Side-chain substitutions in a minibinder for an HMA domain

The target is an HMA domain-containing protein from a Patescibacteria bacterium.

Target sequence: MFNFLKKNTKNQEKNNGKALFALSGLHCSSCTLLIDSTLEDLPGVLKSQSNYAQQKTLVEFDETKTSIEKLRQAIEKTGYQAKLIK

Starting binder sequence: SSPFMAFFLEILMAAMNGEARRRYPEFRRRLERLRVSEKQRRFLRKVIEAAHNDDMEAVTDEDVDAIDEPGMAREREMAKRVLRRVKRKLRAQQ

Modelled complex:
Amino acid sequence: MFNFLKKNTKNQEKNNGKALFALSGLHCSSCTLLIDSTLEDLPGVLKSQSNYAQQKTLVEFDETKTSIEKLRQAIEKTGYQAKLIK
Amino acid sequence: SSPFMAFFLEILMAAMNGEARRRYPEFRRRLERLRVSEKQRRFLRKVIEAAHNDDMEAVTDEDVDAIDEPGMAREREMAKRVLRRVKRKLRAQQ
Repeated sequence: MFNFLKKNTKNQEKNNGKALFALSGLHCSSCTLLIDSTLEDLPGVLKSQSNYAQQKTLVEFDETKTSIEKLRQAIEKTGYQAKLIK
Repeated sequence: SSPFMAFFLEILMAAMNGEARRRYPEFRRRLERLRVSEKQRRFLRKVIEAAHNDDMEAVTDEDVDAIDEPGMAREREMAKRVLRRVKRKLRAQQ
């Protein structure tokens, strides 16, 4: 598993940041599609992978275009609480 | 999530997982009992048929906007967002 904190070791205006969020309130497995679609529609988000069983979302993003707080806010707008764990 | 959004997302997940054809009779039966408006039901029926026919491109933003009922603005925007992503994923599978 890649360490999400190592993103600052490259010249890395074009390297991906990664964030792992713990989710609260996710009660249907198909609702992960809403979370992933919402995140992937944001400027700067490259990939979103939500896991229903683990209640977690892993986001790969361009740090120059978005931020962890914007990602969290986007998740919460879909109706779920999100807390950064890495 | 509303009954409309939850069922819509379930159909799209089945389309992405290659299960829409197998689950078609189930989706048709569940739609008949779902507590949704007639405009919502008409849209969901189109989604079920599109998924069954491997033709999600047939479901358009215009179809979503036809659900022009009070209180649906957020759900219409979410539906369009999910449709865009699902279409991208399905194109990549071809």

Every structure and every binding outcome here came from computation, not from experiment.

The first trial made two substitutions, L9S and R74S, and computed binding went down relative to the starting design, which remained the incumbent. Leu9, in the binder's first helix, had rested against the target's Ser30, Cys31 and Leu33, while Arg74, in its fifth helix, had hydrogen-bonded to the backbone of the target's Lys77. Serine is probably too short for either role, but the variant could not be placed reliably on the target, and the two effects could not be separated.

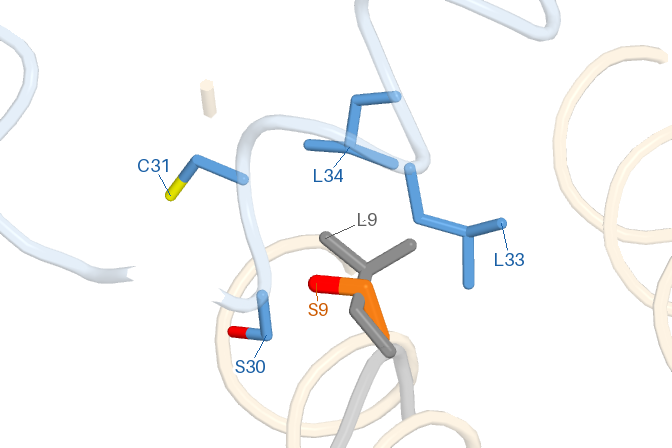
L9S is shown with the old side chain in gray, the new one in orange, and the target's Ser30, Cys31, Leu33 and Leu34 in blue. Throughout, dashed lines are the polar contacts of just the one model drawn; only those that persist from model to model count as bonds in the text.

The second trial paired S1F with L12T and scored far below the incumbent. The binder's terminal Ser1 had only grazed the target's Cys31 and Tyr80, and Leu12, in the first helix, had just reached the target's Leu33. The variant had no dependable bound model, and such marginal contacts do not explain so large a drop.

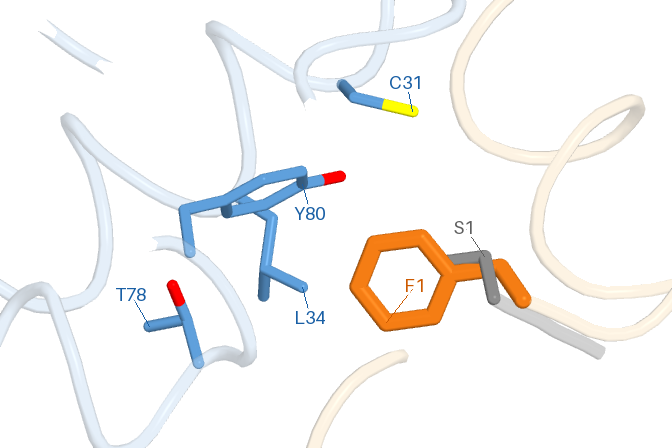
S1F is shown near the target's Cys31, Leu34, Thr78 and Tyr80.

The third trial, S1Y alone, ranked worse. The tyrosine brushed the target's Tyr80 and no longer reached its Cys31, so the larger ring found no real packing. A salt bridge appeared between the binder's Arg88 and the target's Glu40, leaving the decline without a clear explanation.

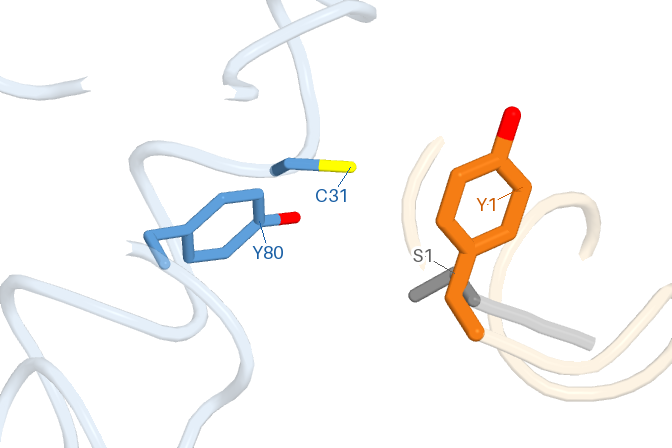
S1Y is shown with the target's Cys31 and Tyr80.

With V86Y, the fourth trial, computed binding went up, and the variant became the incumbent. Val86, in the fifth helix, had lain against the target's Leu33, whereas the tyrosine made no lasting contact. The binder's nearby Arg88 and Lys89, however, both formed salt bridges with the target's Glu40. The benefit may therefore have been indirect, through the way this end of the helix sat.

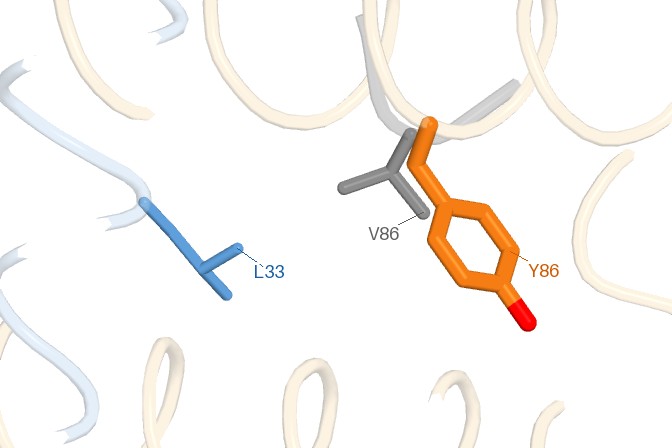
V86Y is shown beside the target's Leu33.

The fifth trial made L9S by itself and underperformed the new incumbent in silico by a wide margin. Leu9 had covered the target's Ser30 and Cys31, and with serine there the bound arrangement became uncertain. This substitution alone was thus enough to do harm, probably because a small polar group cannot replace leucine's nonpolar bulk.

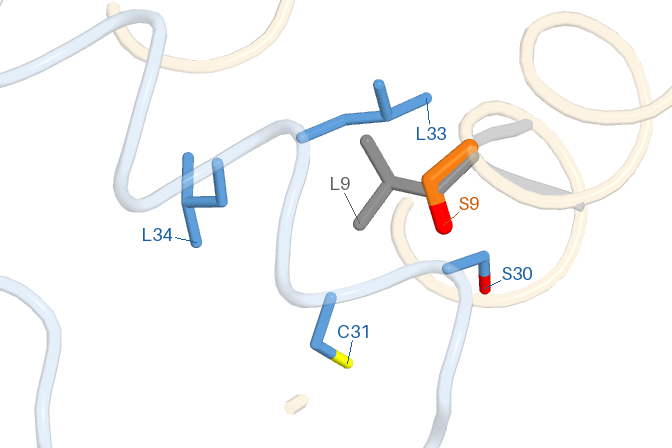
The L9S variant is overlaid on the earlier design's pose, with the target's Ser30, Cys31, Leu33 and Leu34.

R84Y, the sixth trial, ranked far worse. Arg84, in the fifth helix, had formed a salt bridge with the target's Asp41. The uncharged tyrosine found no stable partner, and the binder's Val82 also came away from the target's Ser37. The result suggested that a positive charge facing Asp41 mattered.

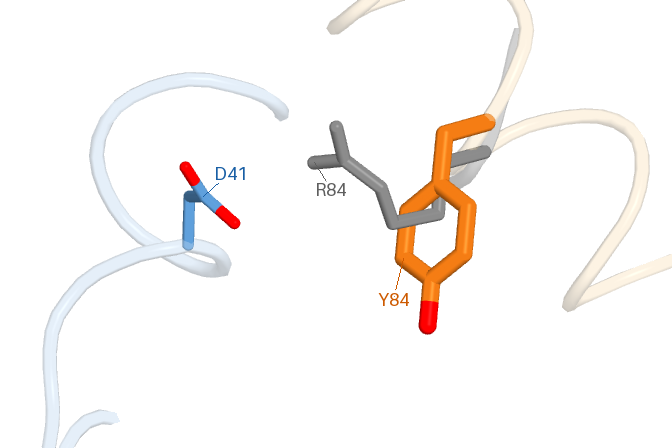
R84Y is shown with the target's Asp41.

In the seventh trial, R85I, computed binding went down. The binder's Arg85 had stretched across the target's Asp36, Ser37 and Glu40, forming salt bridges with the acids. Isoleucine touched those residues and Leu33 but could not pair with a charge, and the binder shifted. Its Met16 now packed against the target's Ser30, its Asn17 hydrogen-bonded to that serine, and its Arg74 paired with the target's Asp41. Meanwhile the binder's Leu9 left the target's Ser30 and Cys31, and its Met13 left Leu33. The new contacts apparently did not make up for the old ones.

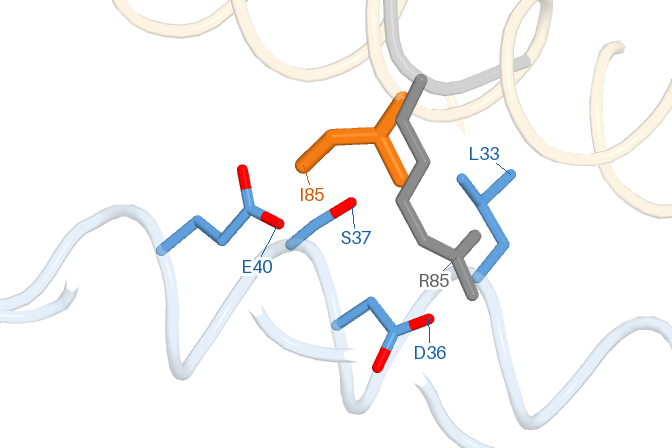
R85I is shown with the old binder overlaid on the new pose, beside the target's Leu33, Asp36, Ser37 and Glu40.

The eighth trial, K89E, scored far below the incumbent. Lys89, toward the end of the fifth helix, had made a salt bridge with the target's Glu40. Glutamate put a negative charge close to that same acid, presumably turning attraction into repulsion.

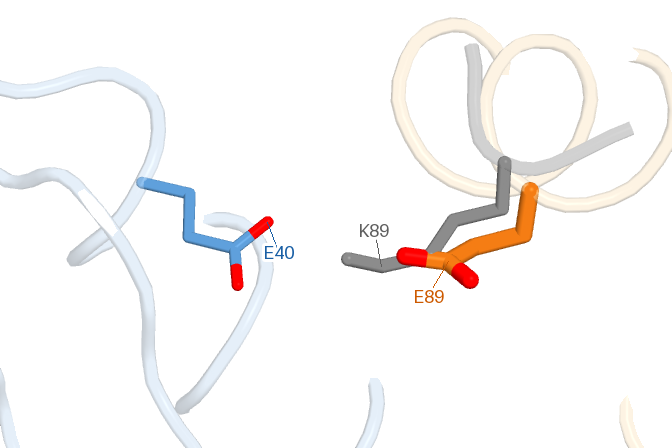
K89E is shown with the target's Glu40.

L9K, the ninth trial, sent computed binding sharply down. The binder's Leu9 had been seated on the target's Ser30 and Cys31, and the lysine variant gave no trustworthy model of the complex. Lysine is long, but its charged tip is costly to bury. Taken with the serine result, this pointed to a need for nonpolar character at position 9, beyond mere length.

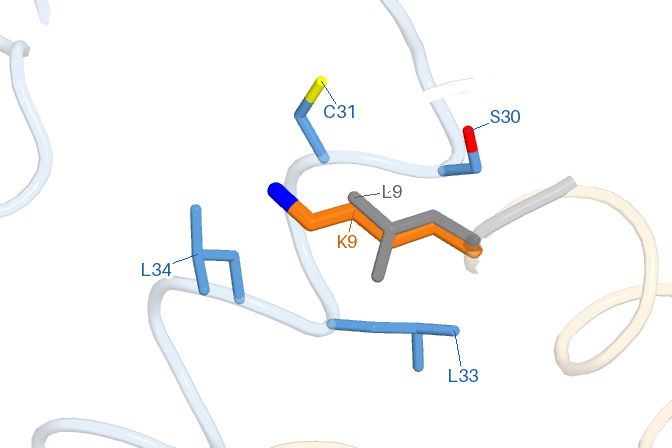
The L9K variant is overlaid on the earlier design's pose, with the target's Ser30, Cys31, Leu33 and Leu34.

The tenth trial, K89N, ranked worse. The shorter, neutral asparagine gave up the salt bridge to the target's Glu40 and made no consistent contact in its place. The order at this binder position fitted simple electrostatics: positive was best, neutral was poorer, and negative was much poorer.

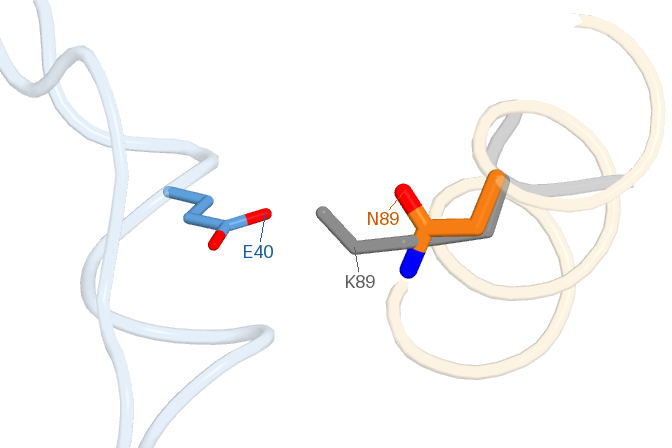
K89N is shown with the target's Glu40.

M13E, the eleventh trial, underperformed the incumbent in silico. Met13, in the first helix, had packed against the target's Ser30 and Leu33. Glutamate stayed on Ser30 and added a hydrogen bond to it, but lost Leu33, and the binder's Lys89 also lost its bridge to the target's Glu40. A hydrogen bond was seemingly a poor exchange for nonpolar packing and a charge pair.

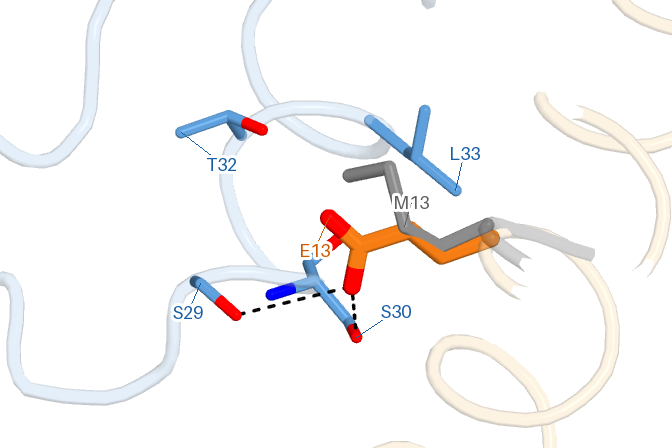
M13E is shown with the target's Ser29, Ser30, Thr32 and Leu33.

The twelfth trial, R85Y, scored above the incumbent and replaced it, so the binder now carried V86Y and R85Y. Tyrosine gave up arginine's salt bridges to the target's Asp36 and Glu40, but lay across both residues and Ser37 and extended to Leu33. The binder's Val82 lost touch with the target's Ser37. Isoleucine at position 85 had reached the same residues and fared worse, so nonpolar character alone was not the explanation. A broad, flat ring with a polar tip may suit this partly acidic surface better than a short branched chain.

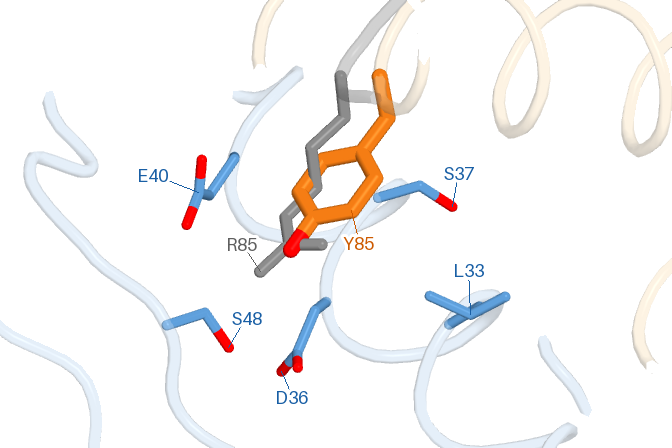
R85Y is shown with the target's Leu33, Asp36, Ser37, Glu40 and Ser48.

Computed binding went down steeply in the thirteenth trial, V82W. Val82, in the fifth helix, had been tucked against the target's Leu34, and with tryptophan no reliable placement of the binder emerged. The likely reason was that the bulky ring did not fit where the helices met.

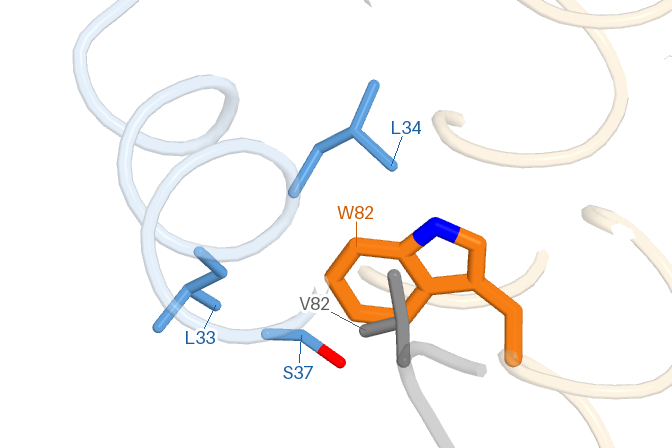
V82W is shown with the target's Leu33, Leu34 and Ser37.

The fourteenth trial combined L12F with R84V and ranked worse. The binder's Phe12, like the leucine before it, only skimmed the target's Leu33, while Val84 lost the salt bridge to the target's Asp41. The binder's Leu9 gained contact with the target's Leu34, but its Val82 lost that contact, and its Arg81 stopped packing against Asp41. The missing charge at position 84 was a plausible cause, in line with R84Y, although this pair did not isolate it.

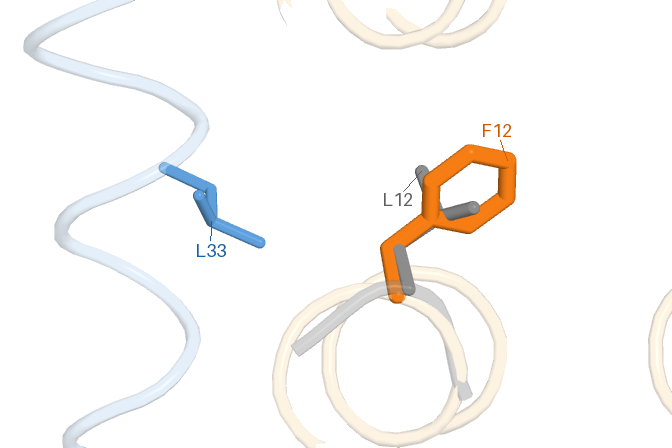
L12F is shown beside the target's Leu33.

The fifteenth trial made L44G and Y86V, and the variant outperformed the incumbent in silico and took its place. Position 44, in the binder's third helix, had no persistent target contact as either leucine or glycine. The restored Val86 settled back onto the target's Leu33. The binder's Val82 also gained Leu33 and its Leu9 gained Leu34, while its Arg81 lost packing against the target's Asp41. Fuller coverage of the target's leucines may have helped, but neither substitution could be credited alone. Since tyrosine had earlier beaten valine at position 86, the preference there may depend on the surrounding sequence.

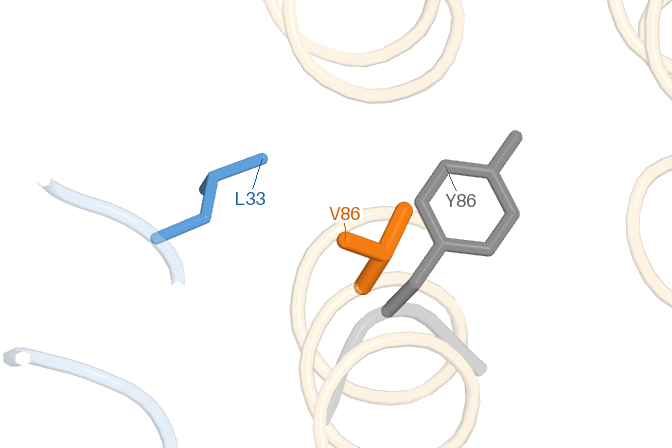
Y86V is shown beside the target's Leu33.

R81H, the sixteenth trial, scored far below the incumbent. Arg81, in the fifth helix, had run along the target's Ser37 and Thr38 and formed a salt bridge with its Asp41. Histidine touched and hydrogen-bonded to Asp41 but lost the other contacts. Being shorter and mostly uncharged, it probably could supply neither arginine's packing nor its electrostatic attraction.

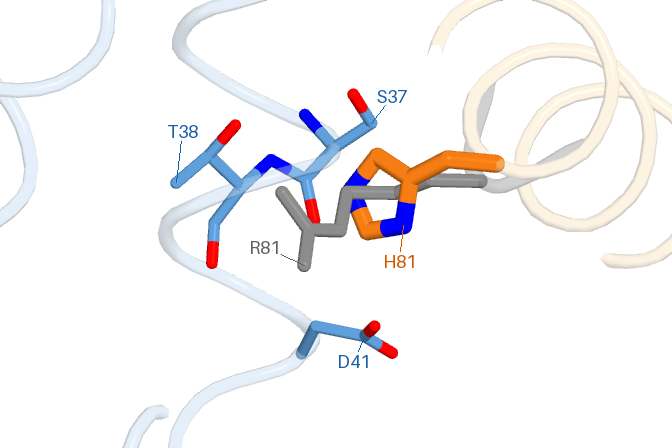
R81H is shown with the target's Ser37, Thr38 and Asp41.

The seventeenth trial, A6L with V82T, left computed binding about level, and the incumbent was kept. In the first helix, Ala6 had lightly touched the target's Ser30, and leucine added only glancing contact with its Cys28 and Cys31. The binder's Thr82 kept the target's Leu33, lost Leu34 and hydrogen-bonded to Ser37, while the binder's Arg81 regained packing against the target's Asp41. Threonine is close to valine in size, which may explain why it was tolerated in this pair when tryptophan had not been.

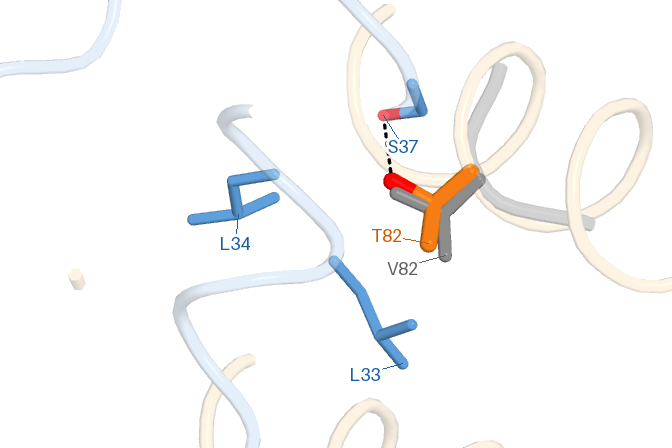
V82T is shown with the target's Leu33, Leu34 and Ser37.

G71H, the eighteenth trial, ranked about the same as the incumbent and was not carried forward. Position 71 lay in a binder loop, and neither glycine nor histidine made steady contact with the target, consistent with the lack of effect.

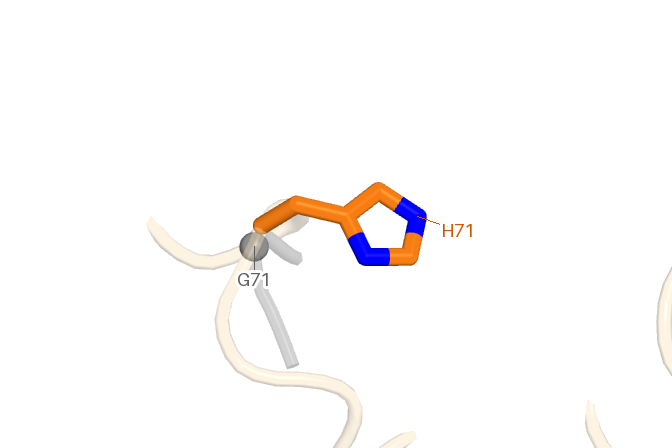
G71H is shown with no target residue near enough to be drawn.

The best design overall came from the fifteenth trial. It differed from the start only by L44G and R85Y, since position 86 had returned to valine. It ranked far better than the starting design in computed binding, and its interface was predicted with confidence.

Final binder sequence: SSPFMAFFLEILMAAMNGEARRRYPEFRRRLERLRVSEKQRRFGRKVIEAAHNDDMEAVTDEDVDAIDEPGMAREREMAKRVLRYVKRKLRAQQ

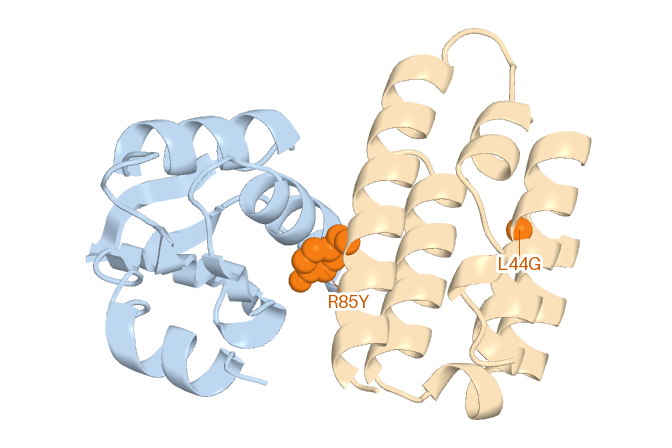
The whole final complex is shown with the target in pale blue, the binder in pale orange, and the side chains that differ from the start as orange spheres.

The predictions favor a binder that covers the target's Ser30, Cys31, Leu33 and Leu34 with nonpolar side chains. In the best design, these were Leu9 and Met13 from the first helix and Met78, Val82 and Val86 from the fifth. Position 9 appears to need nonpolar bulk and position 82 a compact side chain, while the choice at position 86 remains less settled. At binder position 85, tyrosine is favored for spanning the target's Leu33, Asp36, Ser37 and Glu40.

Beside that patch, the predictions favor long, positive side chains: the binder's Arg81 and Arg84 facing the target's Asp41, and its Arg88 and Lys89 facing Glu40. The binder's Arg74 adds a hydrogen bond to the backbone of the target's Lys77, although neither Arg74 nor Arg88 was substituted on its own. The changes to avoid, by these predictions, are serine or lysine at binder position 9, an acid at 13, an aromatic ring at 1, a bulky ring at 82, isoleucine at 85, and loss of the positive charge at 81, 84 or 89, with charge reversal beside the target's Glu40 especially unfavorable.